The starting design was an antibody Fv modelled against loops of translation initiation factor 2 subunit beta from Staphylothermus marinus. All structures and binding effects described here were predicted by computation, and none was measured.

Target sequence: MTRRIRDYKFEELLERAYSKLPARTVSKETFEVPRAEVMFVGGKTLILNFKQITDVINRDPKILQRYFVKELGVPAYMNESGQLILQGRFSSHVINRLIDLFVKKYVICPTCGSRFTKLIKKGKVFILKCEACGAETTLEAF

Starting design: VH: QITLKESGPTLVKPTQTLTLTCTVSGFSLTEYDVHWIRQPPGKALEWLGVIFGAGKTKYNAAFMSRLTITKDNSKNQVVLTMNNMDPVDTATYYCARTQDYTLTAGYWGQGTLVTVSS VL: DIQMTQSPSSLSASVGDRVTITCKASQDVRLAVAWYQQKPGKAPKLLIYDASKRNTGVPDRFSGSGYGTDFTFTISSLQPEDIATYFCQQDLRYPLTFGQGTKLEIK

Computed backbone of the complex, before any changes:
Amino acid sequence: MTRRIRDYKFEELLERAYSKLPARTVSKETFEVPRAEVMFVGGKTLILNFKQITDVINRDPKILQRYFVKELGVPAYMNESGQLILQGRFSSHVINRLIDLFVKKYVICPTCGSRFTKLIKKGKVFILKCEACGAETTLEAF
Amino acid sequence: QITLKESGPTLVKPTQTLTLTCTVSGFSLTEYDVHWIRQPPGKALEWLGVIFGAGKTKYNAAFMSRLTITKDNSKNQVVLTMNNMDPVDTATYYCARTQDYTLTAGYWGQGTLVTVSS
Amino acid sequence: DIQMTQSPSSLSASVGDRVTITCKASQDVRLAVAWYQQKPGKAPKLLIYDASKRNTGVPDRFSGSGYGTDFTFTISSLQPEDIATYFCQQDLRYPLTFGQGTKLEIK
């Protein structure tokens, strides 16, 4: 099975990002986020259930869309059906790993583990505000 | 195997200070939070407070003035201290650990009944 | 603080009956509701989390539903070993709060 240079680069980036997660999140089970339903059309990747995924993690779809653009380095478009279209071919494995990483870093409160959090852009950074315990965590914006 | 066990006195007099120890096994106190929850006989569960993995605490406002939770990560011990005990504080005291990513208590100690009377 | 009001406070039913217990939150808690079983002299046991998801090892006869403020816990076919008190809990935010309990007895 031949891997593209692009897939190899993203696997390296994913491994580095996981190594930087707080210990409380690395080994823990991710709450029940739907797996991405991926389909290829030409040179593009469609995430058919993108809206469902963002609803479960309680995030504006545009935030996760921008995360994919940043991490994958390709343009993305969300259609009226709530599907995300990526300009490139990415395996469902890569897509689901990115979703898992996003959830662990930008959704889960590192203080109390609650998923009931808000992501607030403040200048150059994001503030992850936990609705459960009130903790605020400064994160790198994208 | 994850376990929690409460230990300490079962009888205290009014105005005395209660100290209970929760000894844990099967998980790290630096990675998981431990809660104290009590149940007066025949009544509802009352959440008292939590100590987080990083060491910060949060208390129920109703008990905040007389409640302290501390821990020793190397000894696997979480300690509840409650000052100025009153007969209404008679209850079974539990320590508990949450599930991953929820604040529900998936793992409970057996509980210890503390009676406050003269 | 978020109050959880549970009903009924007690009920009696026969083996094989469908049993329903309700819990009402004083404000929107989304899906953040758990249900516990507590047998006399024992610690509570987590049955349901996220309003409808069964904890590991919990039999299929136990179920939950609801979103927002109104939540329902159901035992589809009551068994003799289900004699217990059942509690709801909200876990949206601190302080964590519990319903007052429903004592279930078998005729």

Numbering is sequential along each chain; binder residues carry VH or VL, and unprefixed residues are the target's. Initially, VH Asp33 formed a salt bridge with Arg24, VL Asp50 with Arg115, and VL Arg30 with Glu131. VH Tyr101 lay along Lys28 through Thr30, while VH Phe52 and VL Tyr94 rested against Cys112 and Cys133, respectively.

The first step combined VH Gly53 to Leu and Ala54 to Ser in CDR-H2 with VH Gln99 to Leu in CDR-H3. The modelled interface improved, making this the incumbent, the best design so far and the basis for further substitutions. Only VH Leu53 gained a steady contact, offering Arg24 a packing surface that glycine lacked, although its contribution was not isolated.

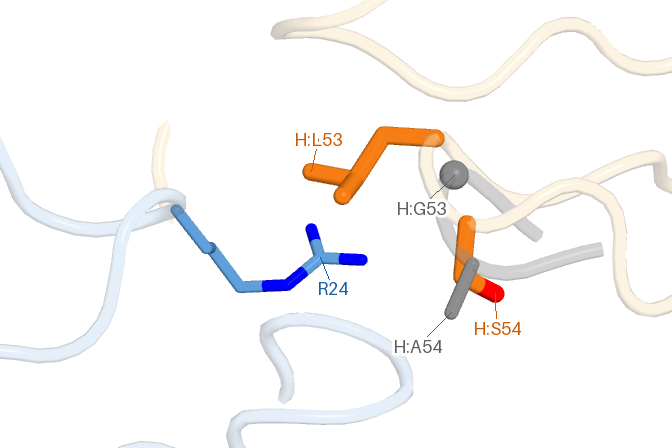
VH Gly53 to Leu and Ala54 to Ser near Arg24, with old side chains gray, new ones orange and target residues blue. Throughout, dashed lines are the polar contacts of just the one model drawn; the text follows the consensus of the predictions, so the two can differ.

With VH Asp100 to Arg in CDR-H3, predicted affinity fell. The aspartate had touched Lys28; the arginine lay near Arg24 and Lys104, suggesting charge repulsion. The binder shifted, and VH Asp33 lost its salt bridge.

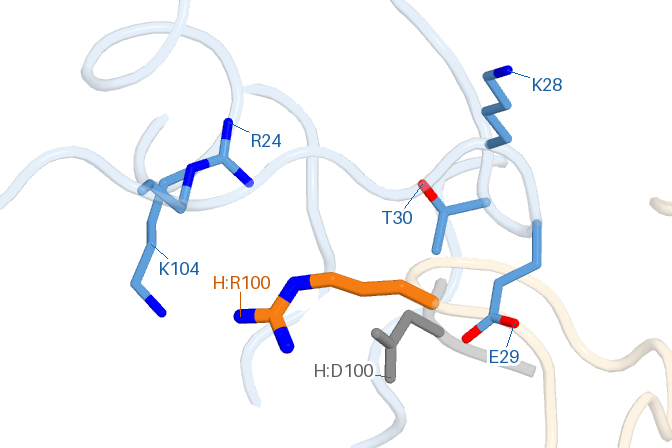
VH Asp100 to Arg, with Arg24, Lys28 and Lys104.

VL Asp91 to Ala in CDR-L3 came out slightly ahead in the prediction and was kept. Both residues only grazed Phe116, so the benefit may have been indirect: nearby VL Arg93 gained a hydrogen bond to the Glu131 backbone.

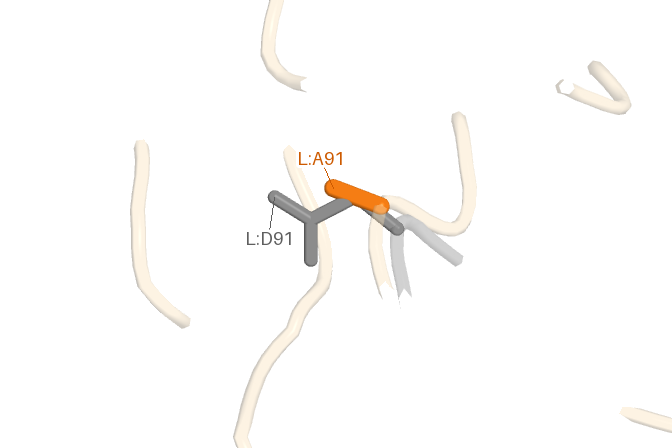
VL Asp91 to Ala, with no target residue close enough to draw.

Together, VH Tyr101 to Ser in CDR-H3 and VL Arg30 to Lys in CDR-L1 were expected to enhance affinity, and both entered the incumbent. The tyrosine had leaned on Glu29, Phe31 and Ile108; serine hydrogen-bonded to Thr30 and paired backbones with Arg115. The lysine kept the Glu131 bridge but left Phe116. VH Arg97 gained a salt bridge to Glu29 and VH Leu99 reached Thr30, perhaps because the small serine let the loop settle closer.

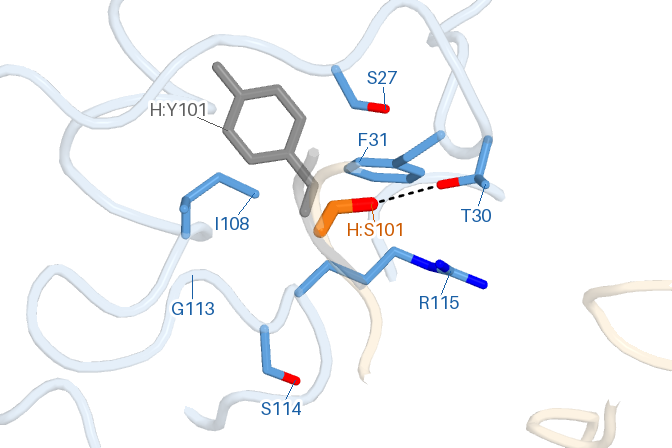
VH Tyr101 to Ser, with Thr30, Phe31, Ile108 and Arg115.

Next came VH Phe52 to Val in CDR-H2, VH Arg97 to His in CDR-H3 and VL Lys30 to Asn, a combination far inferior by the score. The binder could not be placed reliably. Removing the ring against Thr111 and Cys112, along with the charges facing Glu29 and Glu131, probably took away too much support.

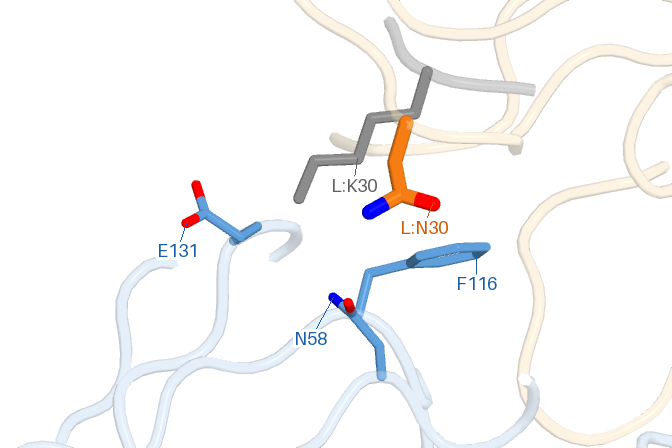
VL Lys30 to Asn, with Asn58, Phe116 and Glu131.

When VH Ser101 to Tyr accompanied VL Leu31 to Asn in CDR-L1, the modelled interface deteriorated. The asparagine traded packing against Phe116 for a hydrogen bond to Arg115. The tyrosine spread along Lys28 through Phe31, but the recently gained contacts of VH Arg97 and VH Leu99 disappeared.

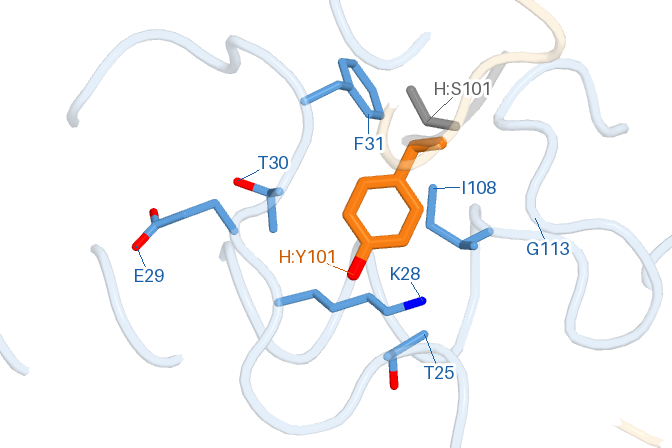
VH Ser101 to Tyr, with Lys28 through Phe31 and Ile108.

VH Asp33 to Tyr in CDR-H1 was expected to reduce affinity greatly. The ring touched Arg24, Thr111 and Cys112, and the side chain hydrogen-bonded to the Thr111 backbone. However, Arg24 lost its salt bridge and its contact with VH Leu53. Added surface apparently could not replace the charge pair.

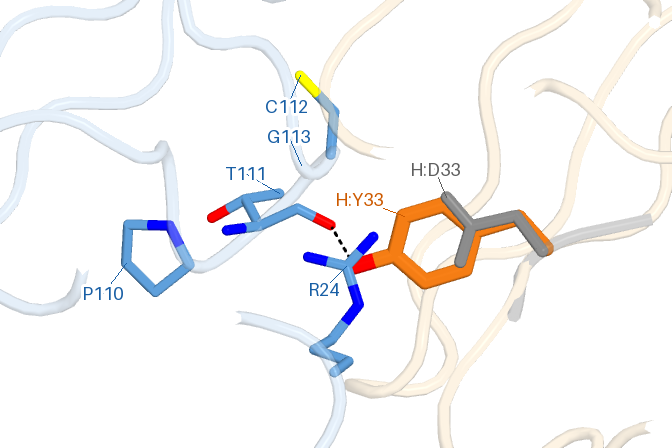
VH Asp33 to Tyr, with Arg24, Thr111 and Cys112.

Predicted affinity fell sharply with VL Asp50 to Tyr in CDR-L2. No dependable binding arrangement emerged, plausibly because a bulky neutral ring could not supply the salt bridge to Arg115.

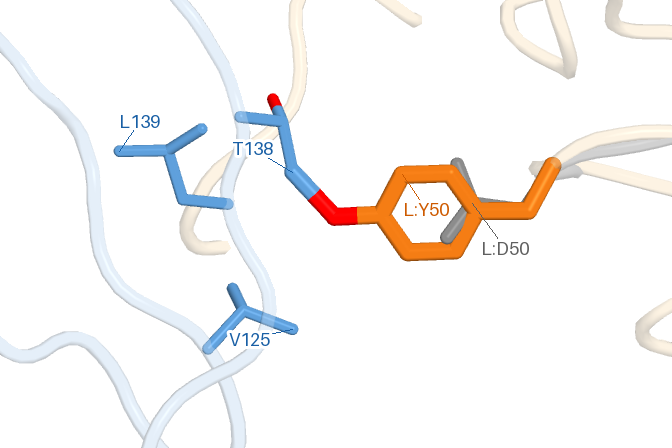
VL Asp50 to Tyr, with the old binder laid onto the new pose near Val125, Thr138 and Leu139.

Pairing VH Ser101 to Tyr with VL Tyr94 to Val in CDR-L3 put the design far behind in the prediction. Valine preserved the backbone bond to Ala132 but lost the ring's packing against Cys112 and Cys133. The new tyrosine bonded to the backbone of Arg24 through Val26, while the salt bridges to Arg24 and Glu29 broke.

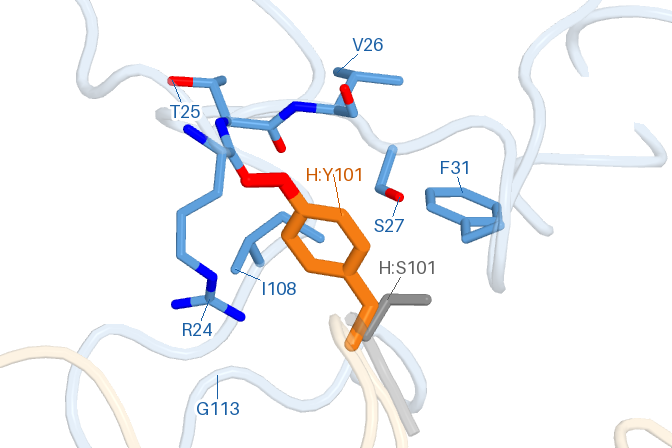
VH Ser101 to Tyr, with Arg24 through Ser27, Phe31 and Ile108.

The following step joined VH Asp33 to Gln, VH Asp100 to Ser and VL Asp50 to Gln, and was far inferior by the score. Its contacts were too uncertain to read, but neutralizing the partners of both Arg24 and Arg115 was a likely cause.

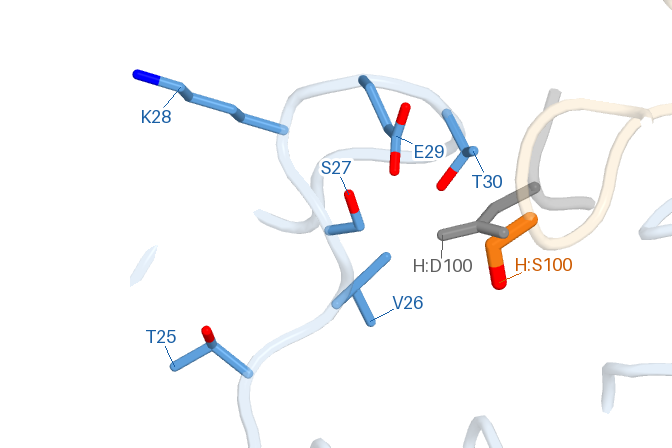
VH Asp100 to Ser, with Thr25 through Thr30.

VH Asp100 to Arg, now made in the incumbent carrying VH Ser101, came out far behind in the prediction. The aspartate had rested against Ser27 and Glu29, its backbone bonding to Glu29 and Thr30. A positive charge beside Glu29 might have seemed attractive, yet no reliable placement resulted.

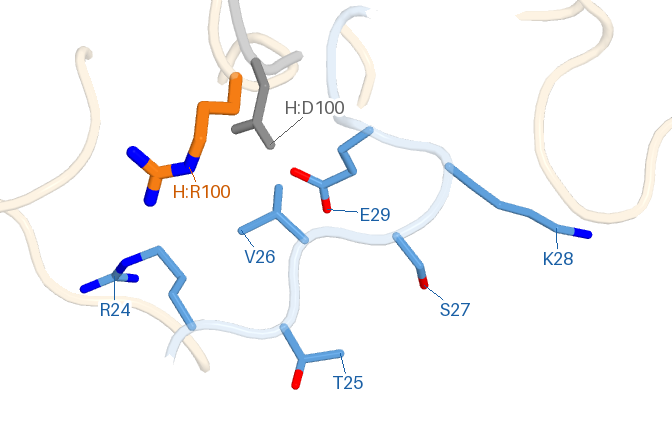
VH Asp100 to Arg, with Arg24 through Glu29.

Combining VL Asp50 to Tyr with VL Arg93 to Leu in CDR-L3 lowered predicted affinity steeply and left the binder's position uncertain. Arg115 again lacked its acidic partner, and a leucine side chain could not hydrogen-bond to the Glu131 backbone as arginine had.

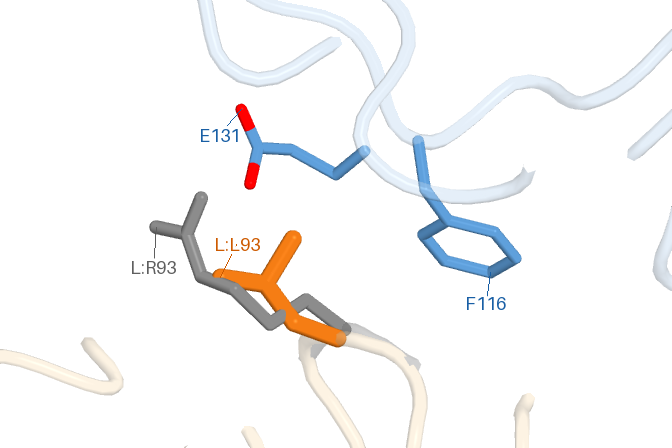
VL Arg93 to Leu, with the old binder laid onto the new pose near Phe116 and Glu131.

With VH Asp100 to Ile, the modelled interface deteriorated severely. Isoleucine retained the packing and backbone bonds while removing the like charge beside Glu29. Neighboring VH Ser101 lost packing against Arg115 and altered its bonding there, but the contacts did not explain so large a penalty.

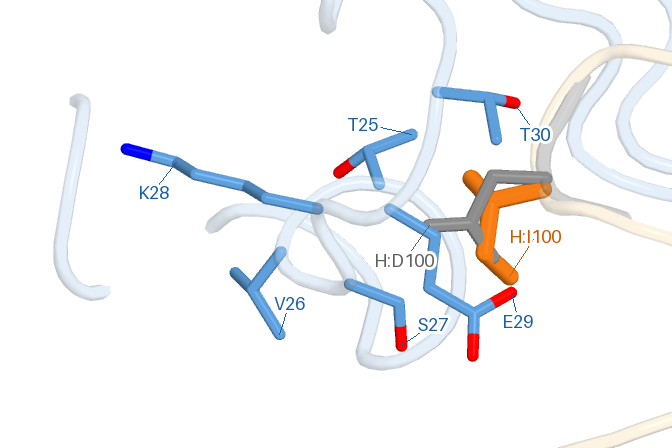
VH Asp100 to Ile, with Thr25 through Thr30.

VH Leu53 to Glu, VL Lys30 to Asn and, in CDR-L3, VL Leu92 to Tyr together left predicted affinity about level, so the incumbent stayed. Glutamate added a salt bridge to Arg24, and tyrosine reached Glu131 as well as Phe116. Losing the bridges from VL Lys30 to Glu131 and VH Arg97 to Glu29 may have offset those gains.

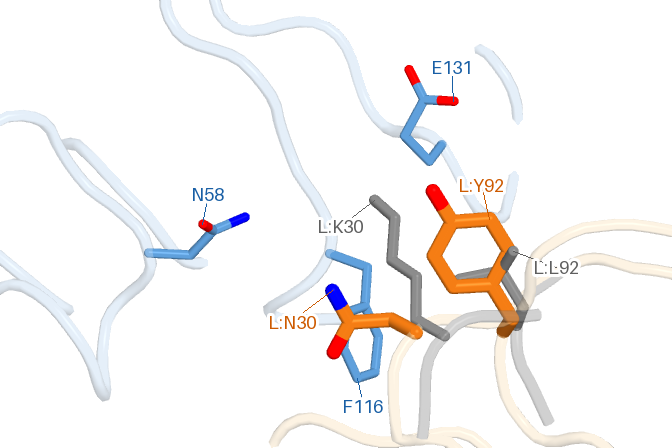
VL Leu92 to Tyr and Lys30 to Asn, with Asn58, Phe116 and Glu131.

VH Thr30 to Met in CDR-H1 made little difference to the prediction and was not retained. Neither side chain had a stable contact with the target.

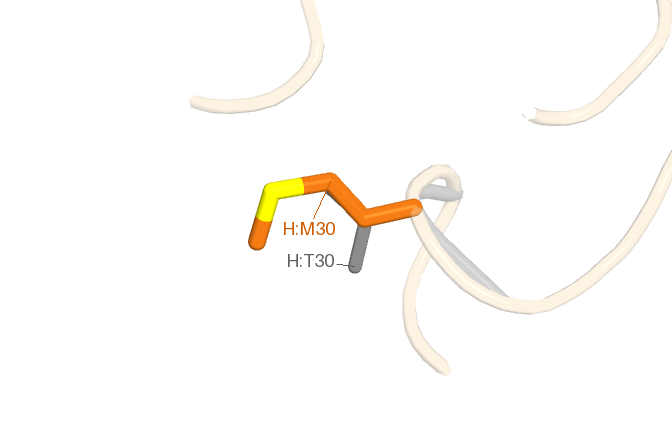
VH Thr30 to Met, with no target residue close enough to draw.

The reversion VL Lys30 to Arg roughly tied by the score and was set aside. Either base bridged to Glu131, although arginine also approached the positive Lys118. This pointed to VH Ser101 as the source of the earlier joint improvement.

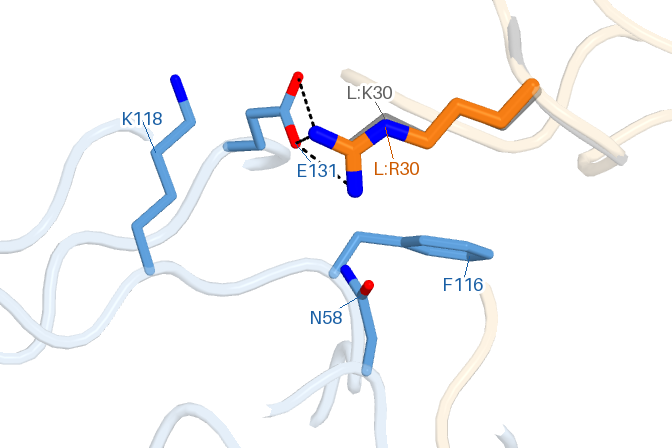
VL Lys30 to Arg, with Phe116, Lys118 and Glu131.

A step combining VH Asp100 to Arg, VH Ser101 to Tyr and VL Tyr94 to Ala came out about even in the prediction, leaving the incumbent in place. In a shifted pose, arginine bridged to Glu29 and tyrosine met Phe31 and Ile108, while alanine gave up the cysteine contacts. The Arg24 bridge vanished, but VH Asp33 and VH Phe52 reached Cys112 and Cys133, respectively. This rearrangement may have accommodated an arginine that fared poorly alone.

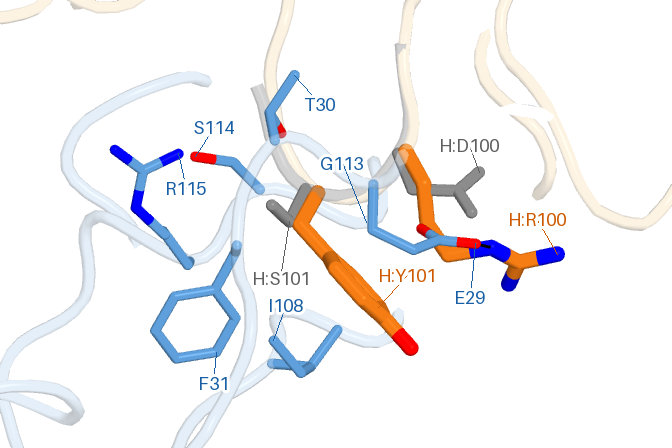
VH Ser101 to Tyr and Asp100 to Arg, with Glu29, Phe31, Ile108 and Arg115.

VH Asp100 to Thr was expected to reduce affinity greatly. No trustworthy structure showed what became of the contacts with Ser27, Glu29 and Thr30, so the cause remained unclear.

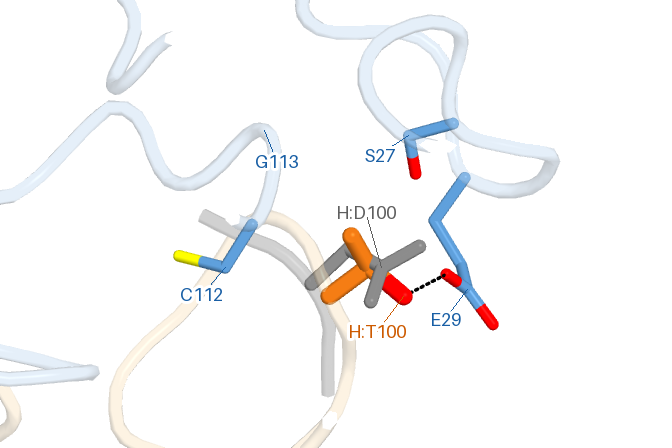
VH Asp100 to Thr, with the old binder laid onto the new pose near Ser27, Glu29, Cys112 and Gly113.

The best design overall was the incumbent from the fourth step, carrying VH Gly53 to Leu, Ala54 to Ser, Gln99 to Leu and Tyr101 to Ser, plus VL Arg30 to Lys and Asp91 to Ala. It came out far ahead of the start in the prediction, with moderate confidence in its modelled interface.

Final design: VH: QITLKESGPTLVKPTQTLTLTCTVSGFSLTEYDVHWIRQPPGKALEWLGVIFLSGKTKYNAAFMSRLTITKDNSKNQVVLTMNNMDPVDTATYYCARTLDSTLTAGYWGQGTLVTVSS VL: DIQMTQSPSSLSASVGDRVTITCKASQDVKLAVAWYQQKPGKAPKLLIYDASKRNTGVPDRFSGSGYGTDFTFTISSLQPEDIATYFCQQALRYPLTFGQGTKLEIK

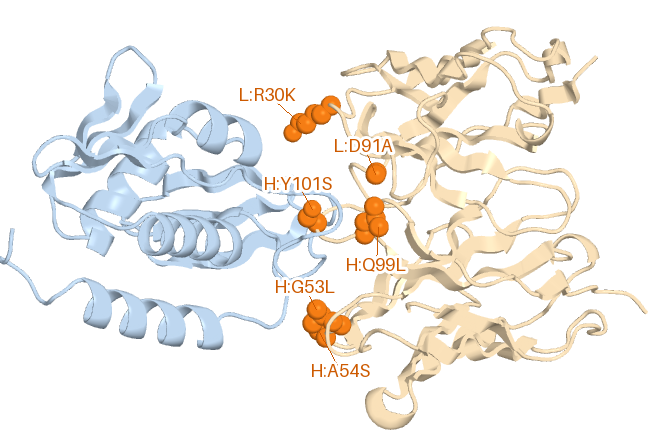
The final complex, with the target pale blue, the binder pale orange and side chains that differ from the start as orange spheres.

Against this target, the predictions favored aspartates at VH 33 and VL 50 for Arg24 and Arg115, arginine at VH 97 for Glu29, and either lysine or arginine at VL 30 for Glu131. In CDR-H3 they preferred a small, hydrogen-bonding serine at VH 101 beside aspartate at VH 100, despite the nearby Glu29. Aromatic rings at VH 52 and VL 94 covered the patch around Cys112 and Cys133, and leucines at VH 53 and VH 99 added packing, though none was tested alone. The changes to avoid, on these predictions, were neutralizing the partners of Arg24 and Arg115, replacing VH Asp100 by itself, and adding bulk at the expense of existing salt bridges.